Q: How does a binder hold on to a surface crowded with lysines and arginines, with only a small nonpolar patch among them? The target is bacterial small ribosomal subunit protein bS20, and the starting design is a 94-residue minibinder.

Target: MPQHQSAKKRVRQNEKRRVRNQSKRSKMKTLINNALETTDKEEAEKAFKKASSCLDKMAAKDLIHKNFAARKKSKIADHVNSL

Starting binder: MSIRKLLTLIEGAVVFVMDNDPDDFDWLGSSEVLNEARRHIREAEDPEVRRLLRQLYAVLMYVQDNPRPNARFVSRSLKRIIARLLRVIELLDA

Here is the predicted structure of the unmutated complex.
């Protein structure tokens, strides 16, 4: 009986956590896109540092795979270097 | 890795599949991911968890076998399956 109510609470808490995690992933994707869309080199370098920091934090929290973070950072760095 | 970590990382990868960058599918269709999913199928004690893991595995196999996976299918299927899996797992951990 008490375990059934505890399970419902854990399900709701897990769903809230997943929503928060997806919001963090959406903000991360926005930072990546902003960095890739910026054509001024100085502004793109600032955006790259911000996106790179976010990617590293997300990978450390296991919210994205580390190889994913490395590939996205490399893609942004290539863009910045082309400017 | 734990089933929860595996599912959380797959959710992370799903964010990017609609961008249709082939590199974004590499991990989802990798031997690493398929081997982890297969191990969890083998070790699952609950029939519903096992059934859902088999559905997950089938989508991951589709990604591995297809050079250009249908991004909408992969995204929708993985989101639905993972949501159901996490719900069942939380109910079992009571």
């Amino acid at each position: 009986m008490p375990q059934h109510q505890s399970a419902k609470k854990r399900v709701r808490q897990n769903e809230k956590r997943r929503v928060r995690n997806q919001s963090k992933r959406s903000k991360m994707k926005t930072l990546i896109n902003n960095a890739l869309e910026t054509t001024d080199k100085e502004e793109a370098e600032k955006a790259f540092k911000k996106a790179s920091s976010c990617l590293d934090k997300m990978a450390a929290k296991d919210l994205i795979h580390k190889n994913f973070a490395a590939r996205k950072k490399s893609k942004i760095a290539d863009h910045v270097n082309s400017l | 890795m734990s089933i929860r970590k595996l599912l959380t990382l797959i959710e992370g990868a799903v964010v990017f599949v609609m961008d249709n960058d082939p590199d974004d599918f590499d991990w989802l269709g990798s031997s690493e991911v398929l081997n982890e999913a297969r191990r969890h199928i083998r070790e699952a004690e609950d029939p519903e968890v096992r059934r859902l893991l088999r559905q997950l595995y089938a989508v991951l196999m589709y990604v591995q076998d297809n050079p250009r996976p249908n991004a909408r299918f992969v995204s929708r299927s993985l989101k639905r399956i993972i949501a159901r899996l996490l719900r069942v797992i939380e109910l079992l951990d009571a």

A: It has to combine charge pairing with close packing. Initially, F16 on binder helix 1 lies against target M28, I32, F68 and K72, while binder carboxylates pair with nearby basic side chains. Helix 5 reaches the target's N-terminal region. All structures and outcomes here are computed rather than measured.

Q: Does the binder substitution E32H weaken or strengthen its grip?

A: It is predicted to weaken it. E32, on helix 3, only grazes target H65, and histidine finds no lasting partner. Losing a negative charge near so basic a target may be the cost. The start remains the running best.

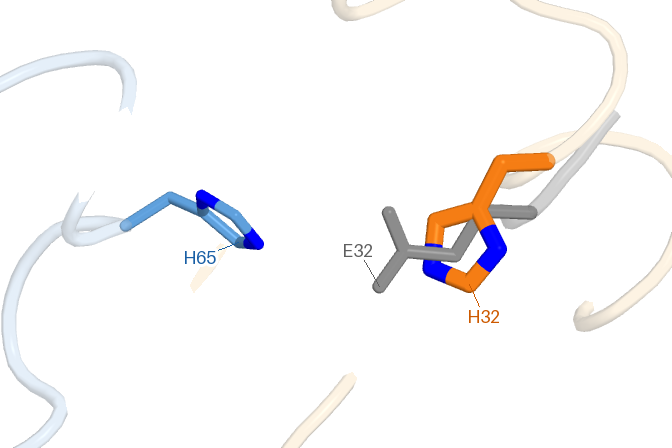
E32H near target H65, with the old side chain gray, the new one orange and target residues blue. In every panel, a dashed line is a polar contact in that particular model; the text goes by what most predictions agree on, which may be fewer bonds.

Q: Rate D24A as positive, negative or null for affinity.

A: Positive, by prediction. On helix 2, D24 rests against target F68 and forms a salt bridge with target K72, whereas alanine just brushes that ring. Binder D21 switches from target K75 to K72, and binder D23 settles against target F68. Removing one of several clustered carboxylates may let the others arrange better. D24A is carried forward.

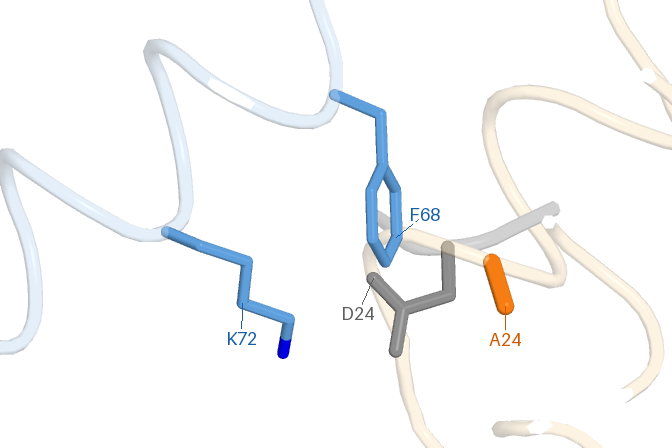
D24A beside target F68 and K72.

Q: Does V15D damage the interface?

A: Yes, predicted binding suffers badly. V15, on helix 1, lies along target R25 and K29. Aspartate gains a salt bridge to the arginine but stops packing against the lysine, and binder T8 loses its backbone hydrogen bond to target R25. The hydrocarbon stems of these basic side chains probably need a nonpolar neighbor here, so valine stays.

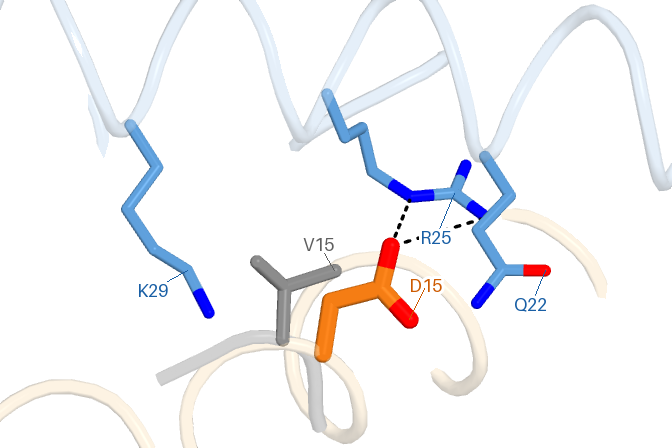
V15D with target Q22, R25 and K29.

Q: Is T8S/L86Y likely to strengthen binding?

A: Yes, that is the prediction. On helix 1, serine gives up threonine's packing against target L63, keeps the backbone hydrogen bond to target R25, and adds hydrogen bonds to that arginine and the backbone of target D62. On helix 5, tyrosine lies against target R18 as leucine does, while that arginine's salt bridge moves from binder E11 to E90. The added hydrogen bonds may help, but neither substitution can be credited alone. Both join the running best.

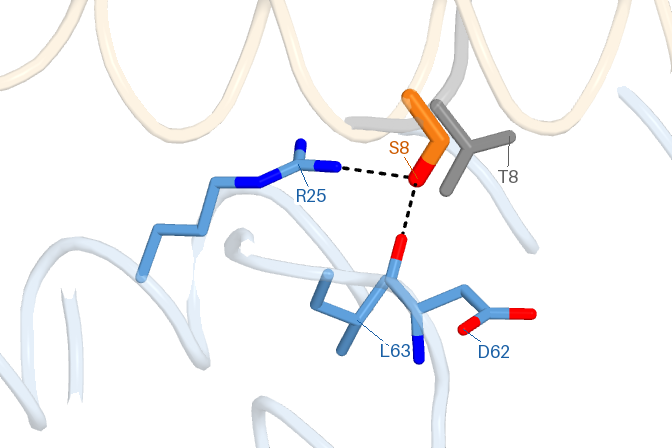
T8S with target R25, D62 and L63.

Q: Does F16G loosen or tighten the grip?

A: It loosens the modelled grip. The phenylalanine touches target M28, K29, I32, F68 and K72, and glycine keeps none of these contacts. It presumably leaves the nonpolar patch uncovered and may also make helix 1 less stable.

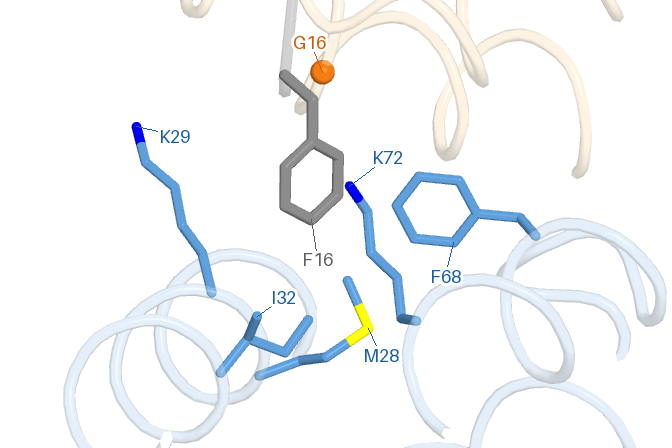
F16G facing target M28, K29, I32, F68 and K72.

Q: Is F16H/D23E positive, negative or null for affinity?

A: The expected effect is negative. Histidine still meets target K29 and F68 but loses target M28, I32 and K72. On helix 2, D23 forms salt bridges with target R71, K72 and K75, while the longer glutamate pairs only with K72. Either a smaller, more polar ring or a displaced charge could be responsible. The binder keeps F16 and D23.

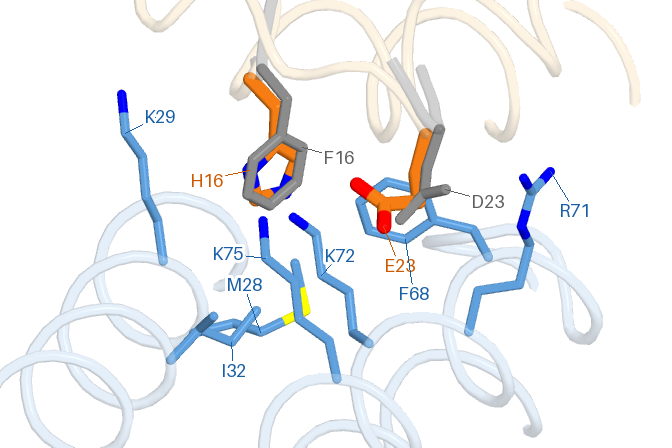
F16H/D23E with target M28, K29, I32, F68, R71, K72 and K75.

Q: Does E11Q harm the interface?

A: No, binding is predicted to hold. E11, on helix 1, now only skims target R25. Glutamine packs against that arginine without evident benefit, so the running best is unchanged.

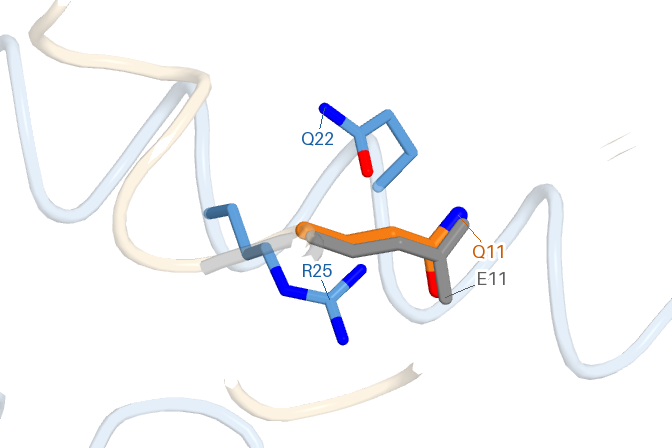
E11Q near target Q22 and R25.

Q: Should E32S/E90R strengthen binding?

A: No, it is expected to weaken it. Serine loses the hydrogen bond that E32 now makes with target H65. On helix 5, E90 touches target N14 and pairs with target R18, whereas arginine puts a positive charge beside the latter. Repulsion and the lost hydrogen bond may both contribute, and a new salt bridge from binder D26 to target R71 does not compensate.

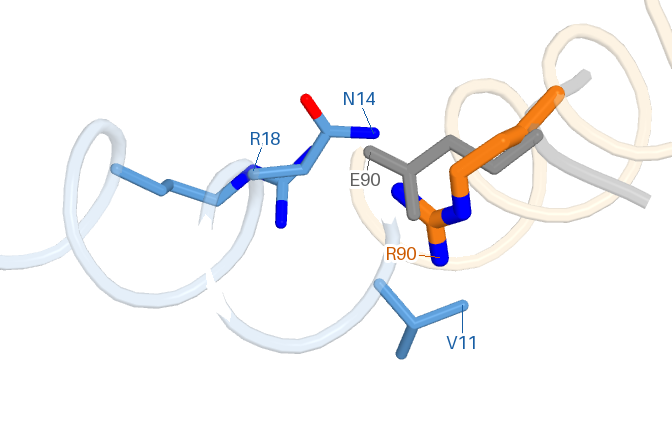
E90R with target V11, N14 and R18.

Q: Does I89L weaken or strengthen the grip?

A: Neither, the computed grip is essentially unchanged. At this helix 5 position, neither isomer makes lasting contact with the target. Isoleucine stays.

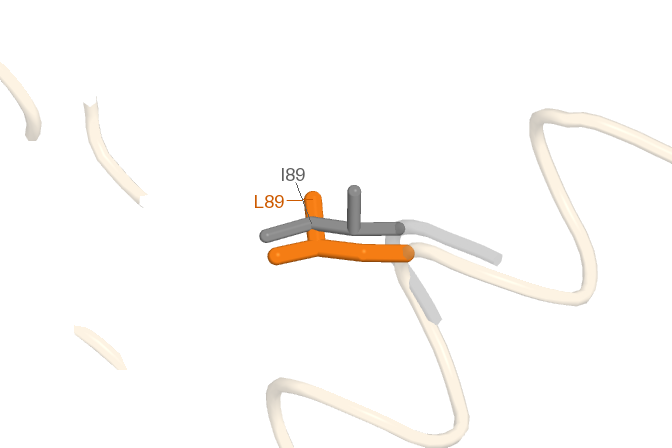
I89L, with no target residue close enough to draw.

Q: How does S8N/Y86E rate for affinity?

A: Negative, according to the prediction. Asparagine retains the backbone hydrogen bond to target R25 but loses serine's other bonds to target R25 and D62. Glutamate stays against target R18, hydrogen-bonds to target N14 and pairs with target R17, yet binder E90 loses its salt bridge to target R18. The losses apparently outweigh the gains, though each substitution's share is unclear. Neither is kept.

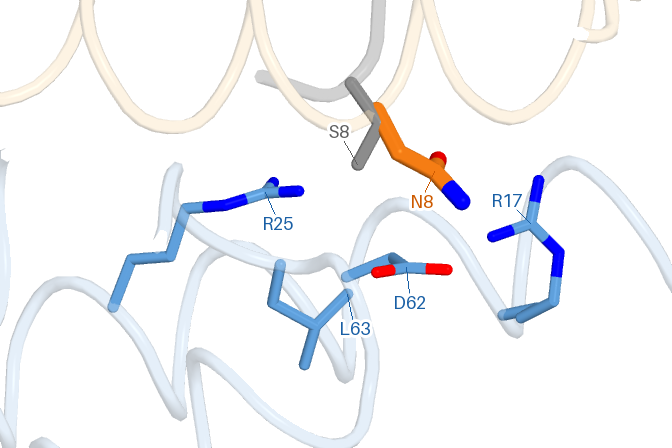
S8N with target R17, R25, D62 and L63.

Q: Does W27V damage the interface?

A: No, it is predicted to benefit binding. On helix 2, both tryptophan and valine lean on target H65. With valine, binder D23 also packs against target K72, and binder E32 against target H65. The smaller side chain may let its neighbors sit closer. This variant becomes the running best.

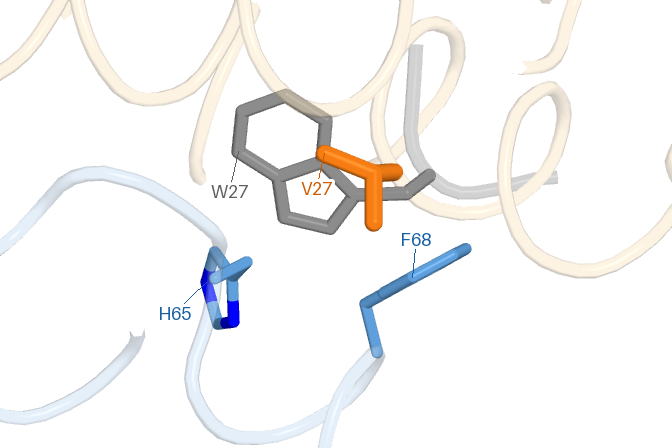
W27V beside target H65 and F68.

Q: Is E11Q/A71P likely to strengthen binding?

A: No, it is modelled as about neutral. Glutamine, like glutamate, only brushes target R25 here, and position 71 on binder helix 5 has no steady partner with either side chain. The pair is not carried forward.

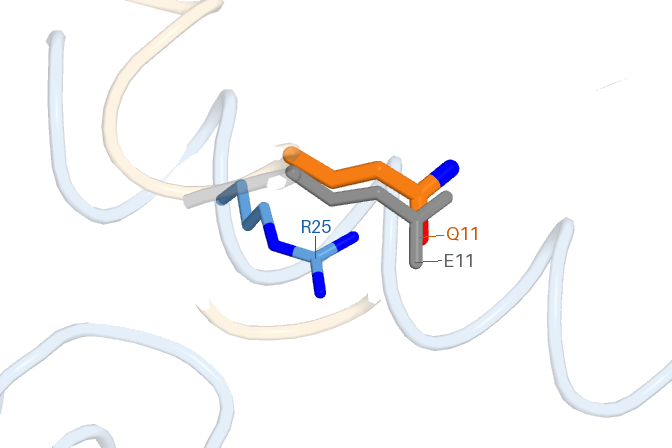
E11Q beside target R25.

Q: Does E11N loosen or tighten the grip?

A: Neither, the predicted grip hardly moves. Asparagine makes only glancing contact with target Q22 and R25, and binder E32 stops packing against target H65. As with glutamine, the charge at this position appears dispensable, though E11 remains.

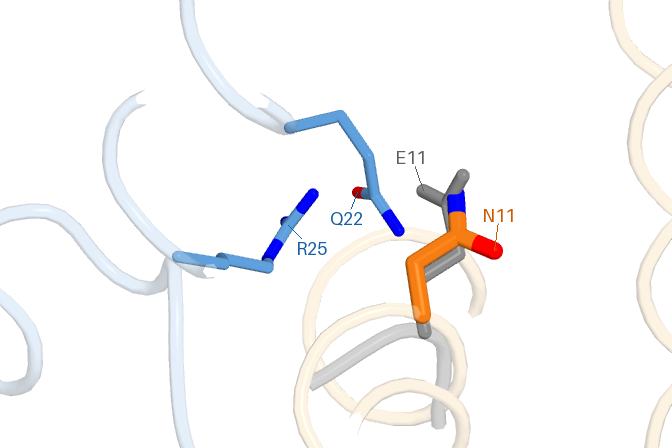
E11N near target Q22 and R25.

Q: Rate N70D as positive, negative or null for affinity.

A: Null, as computed. This binder loop position holds no target contact as either amide or acid, so the added charge is probably too remote to matter.

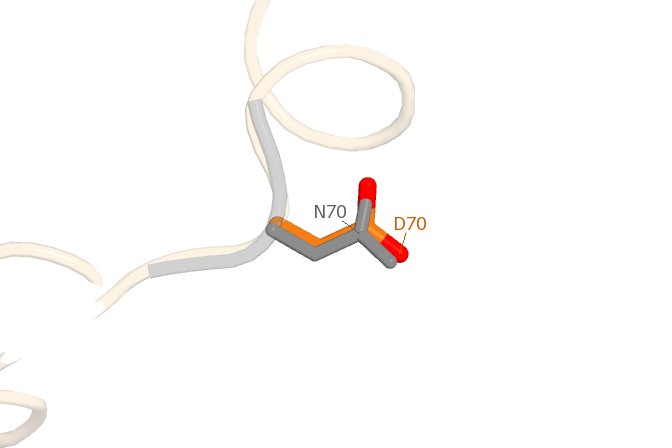
N70D, with no target residue near enough to show.

Q: Does Y86Q harm the interface?

A: No, binding is expected to hold. Glutamine preserves the packing against target R18 and adds a hydrogen bond to it, while binder E11 gains a salt bridge to target R25. An aromatic ring seems unnecessary here, but the running best keeps tyrosine.

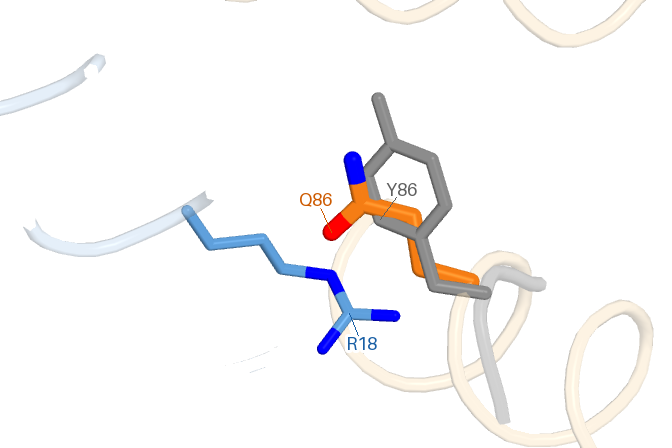
Y86Q beside target R18.

Q: Should D26E/R68N strengthen binding?

A: No, the prediction is roughly neutral. On helix 2, glutamate maintains aspartate's salt bridge to target R71 and also lies against it. Binder loop position 68 has no lasting target contact either way. Neither substitution is kept.

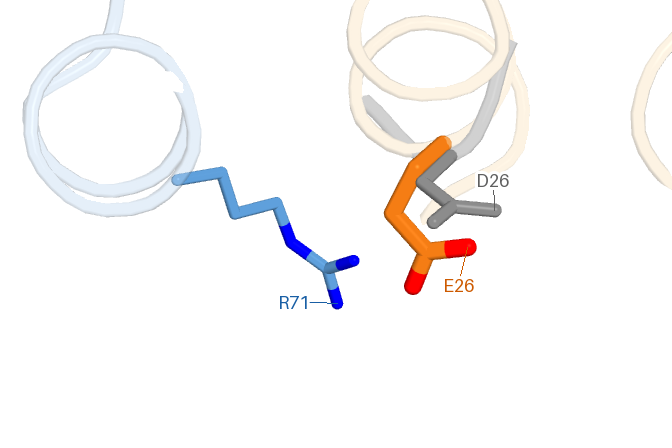
D26E beside target R71.

Q: Which design is best overall?

A: The one carrying T8S/D24A/W27V/L86Y. Its predicted binding is far better than the start's, and its interface is modelled with confidence.

Final binder: MSIRKLLSLIEGAVVFVMDNDPDAFDVLGSSEVLNEARRHIREAEDPEVRRLLRQLYAVLMYVQDNPRPNARFVSRSLKRIIARLYRVIELLDA

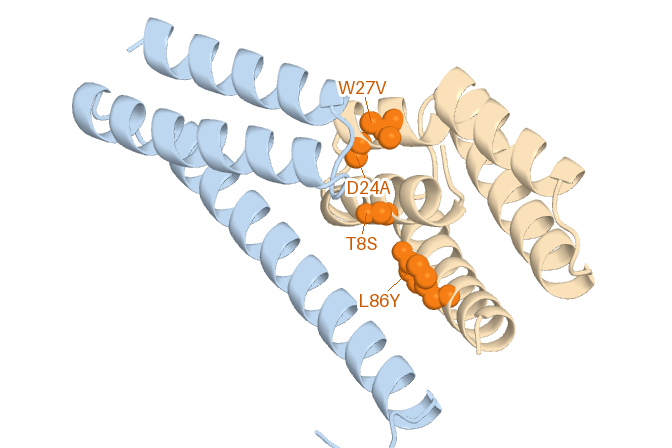
The final complex, with the target pale blue, the binder pale orange and side chains that differ from the start as orange spheres.

Q: What does this target want from a binder?

A: The predictions favor a nonpolar center on helix 1, with V15 along the stems of target R25 and K29, and a large hydrophobic ring, F16, over target M28, I32 and F68. Around it they favor well-placed acids: binder D19, D21, D23 and D26 facing target K29, R71, K72 and K75, binder E32 at target H65, and binder E90 at target R18. Compact nonpolar side chains do better than the originals at binder positions 24 and 27. A small hydrogen-bonding serine at 8 is favored together with tyrosine at 86, where glutamine serves about as well.

They disfavor a charge at binder position 15, glycine at 16 and histidine at 32. Judging only from paired substitutions, histidine at 16, a longer acid at 23, asparagine at 8 and a positive charge at 90 are also suspect. Even on this basic target, an added salt bridge seems a poor trade for nonpolar packing.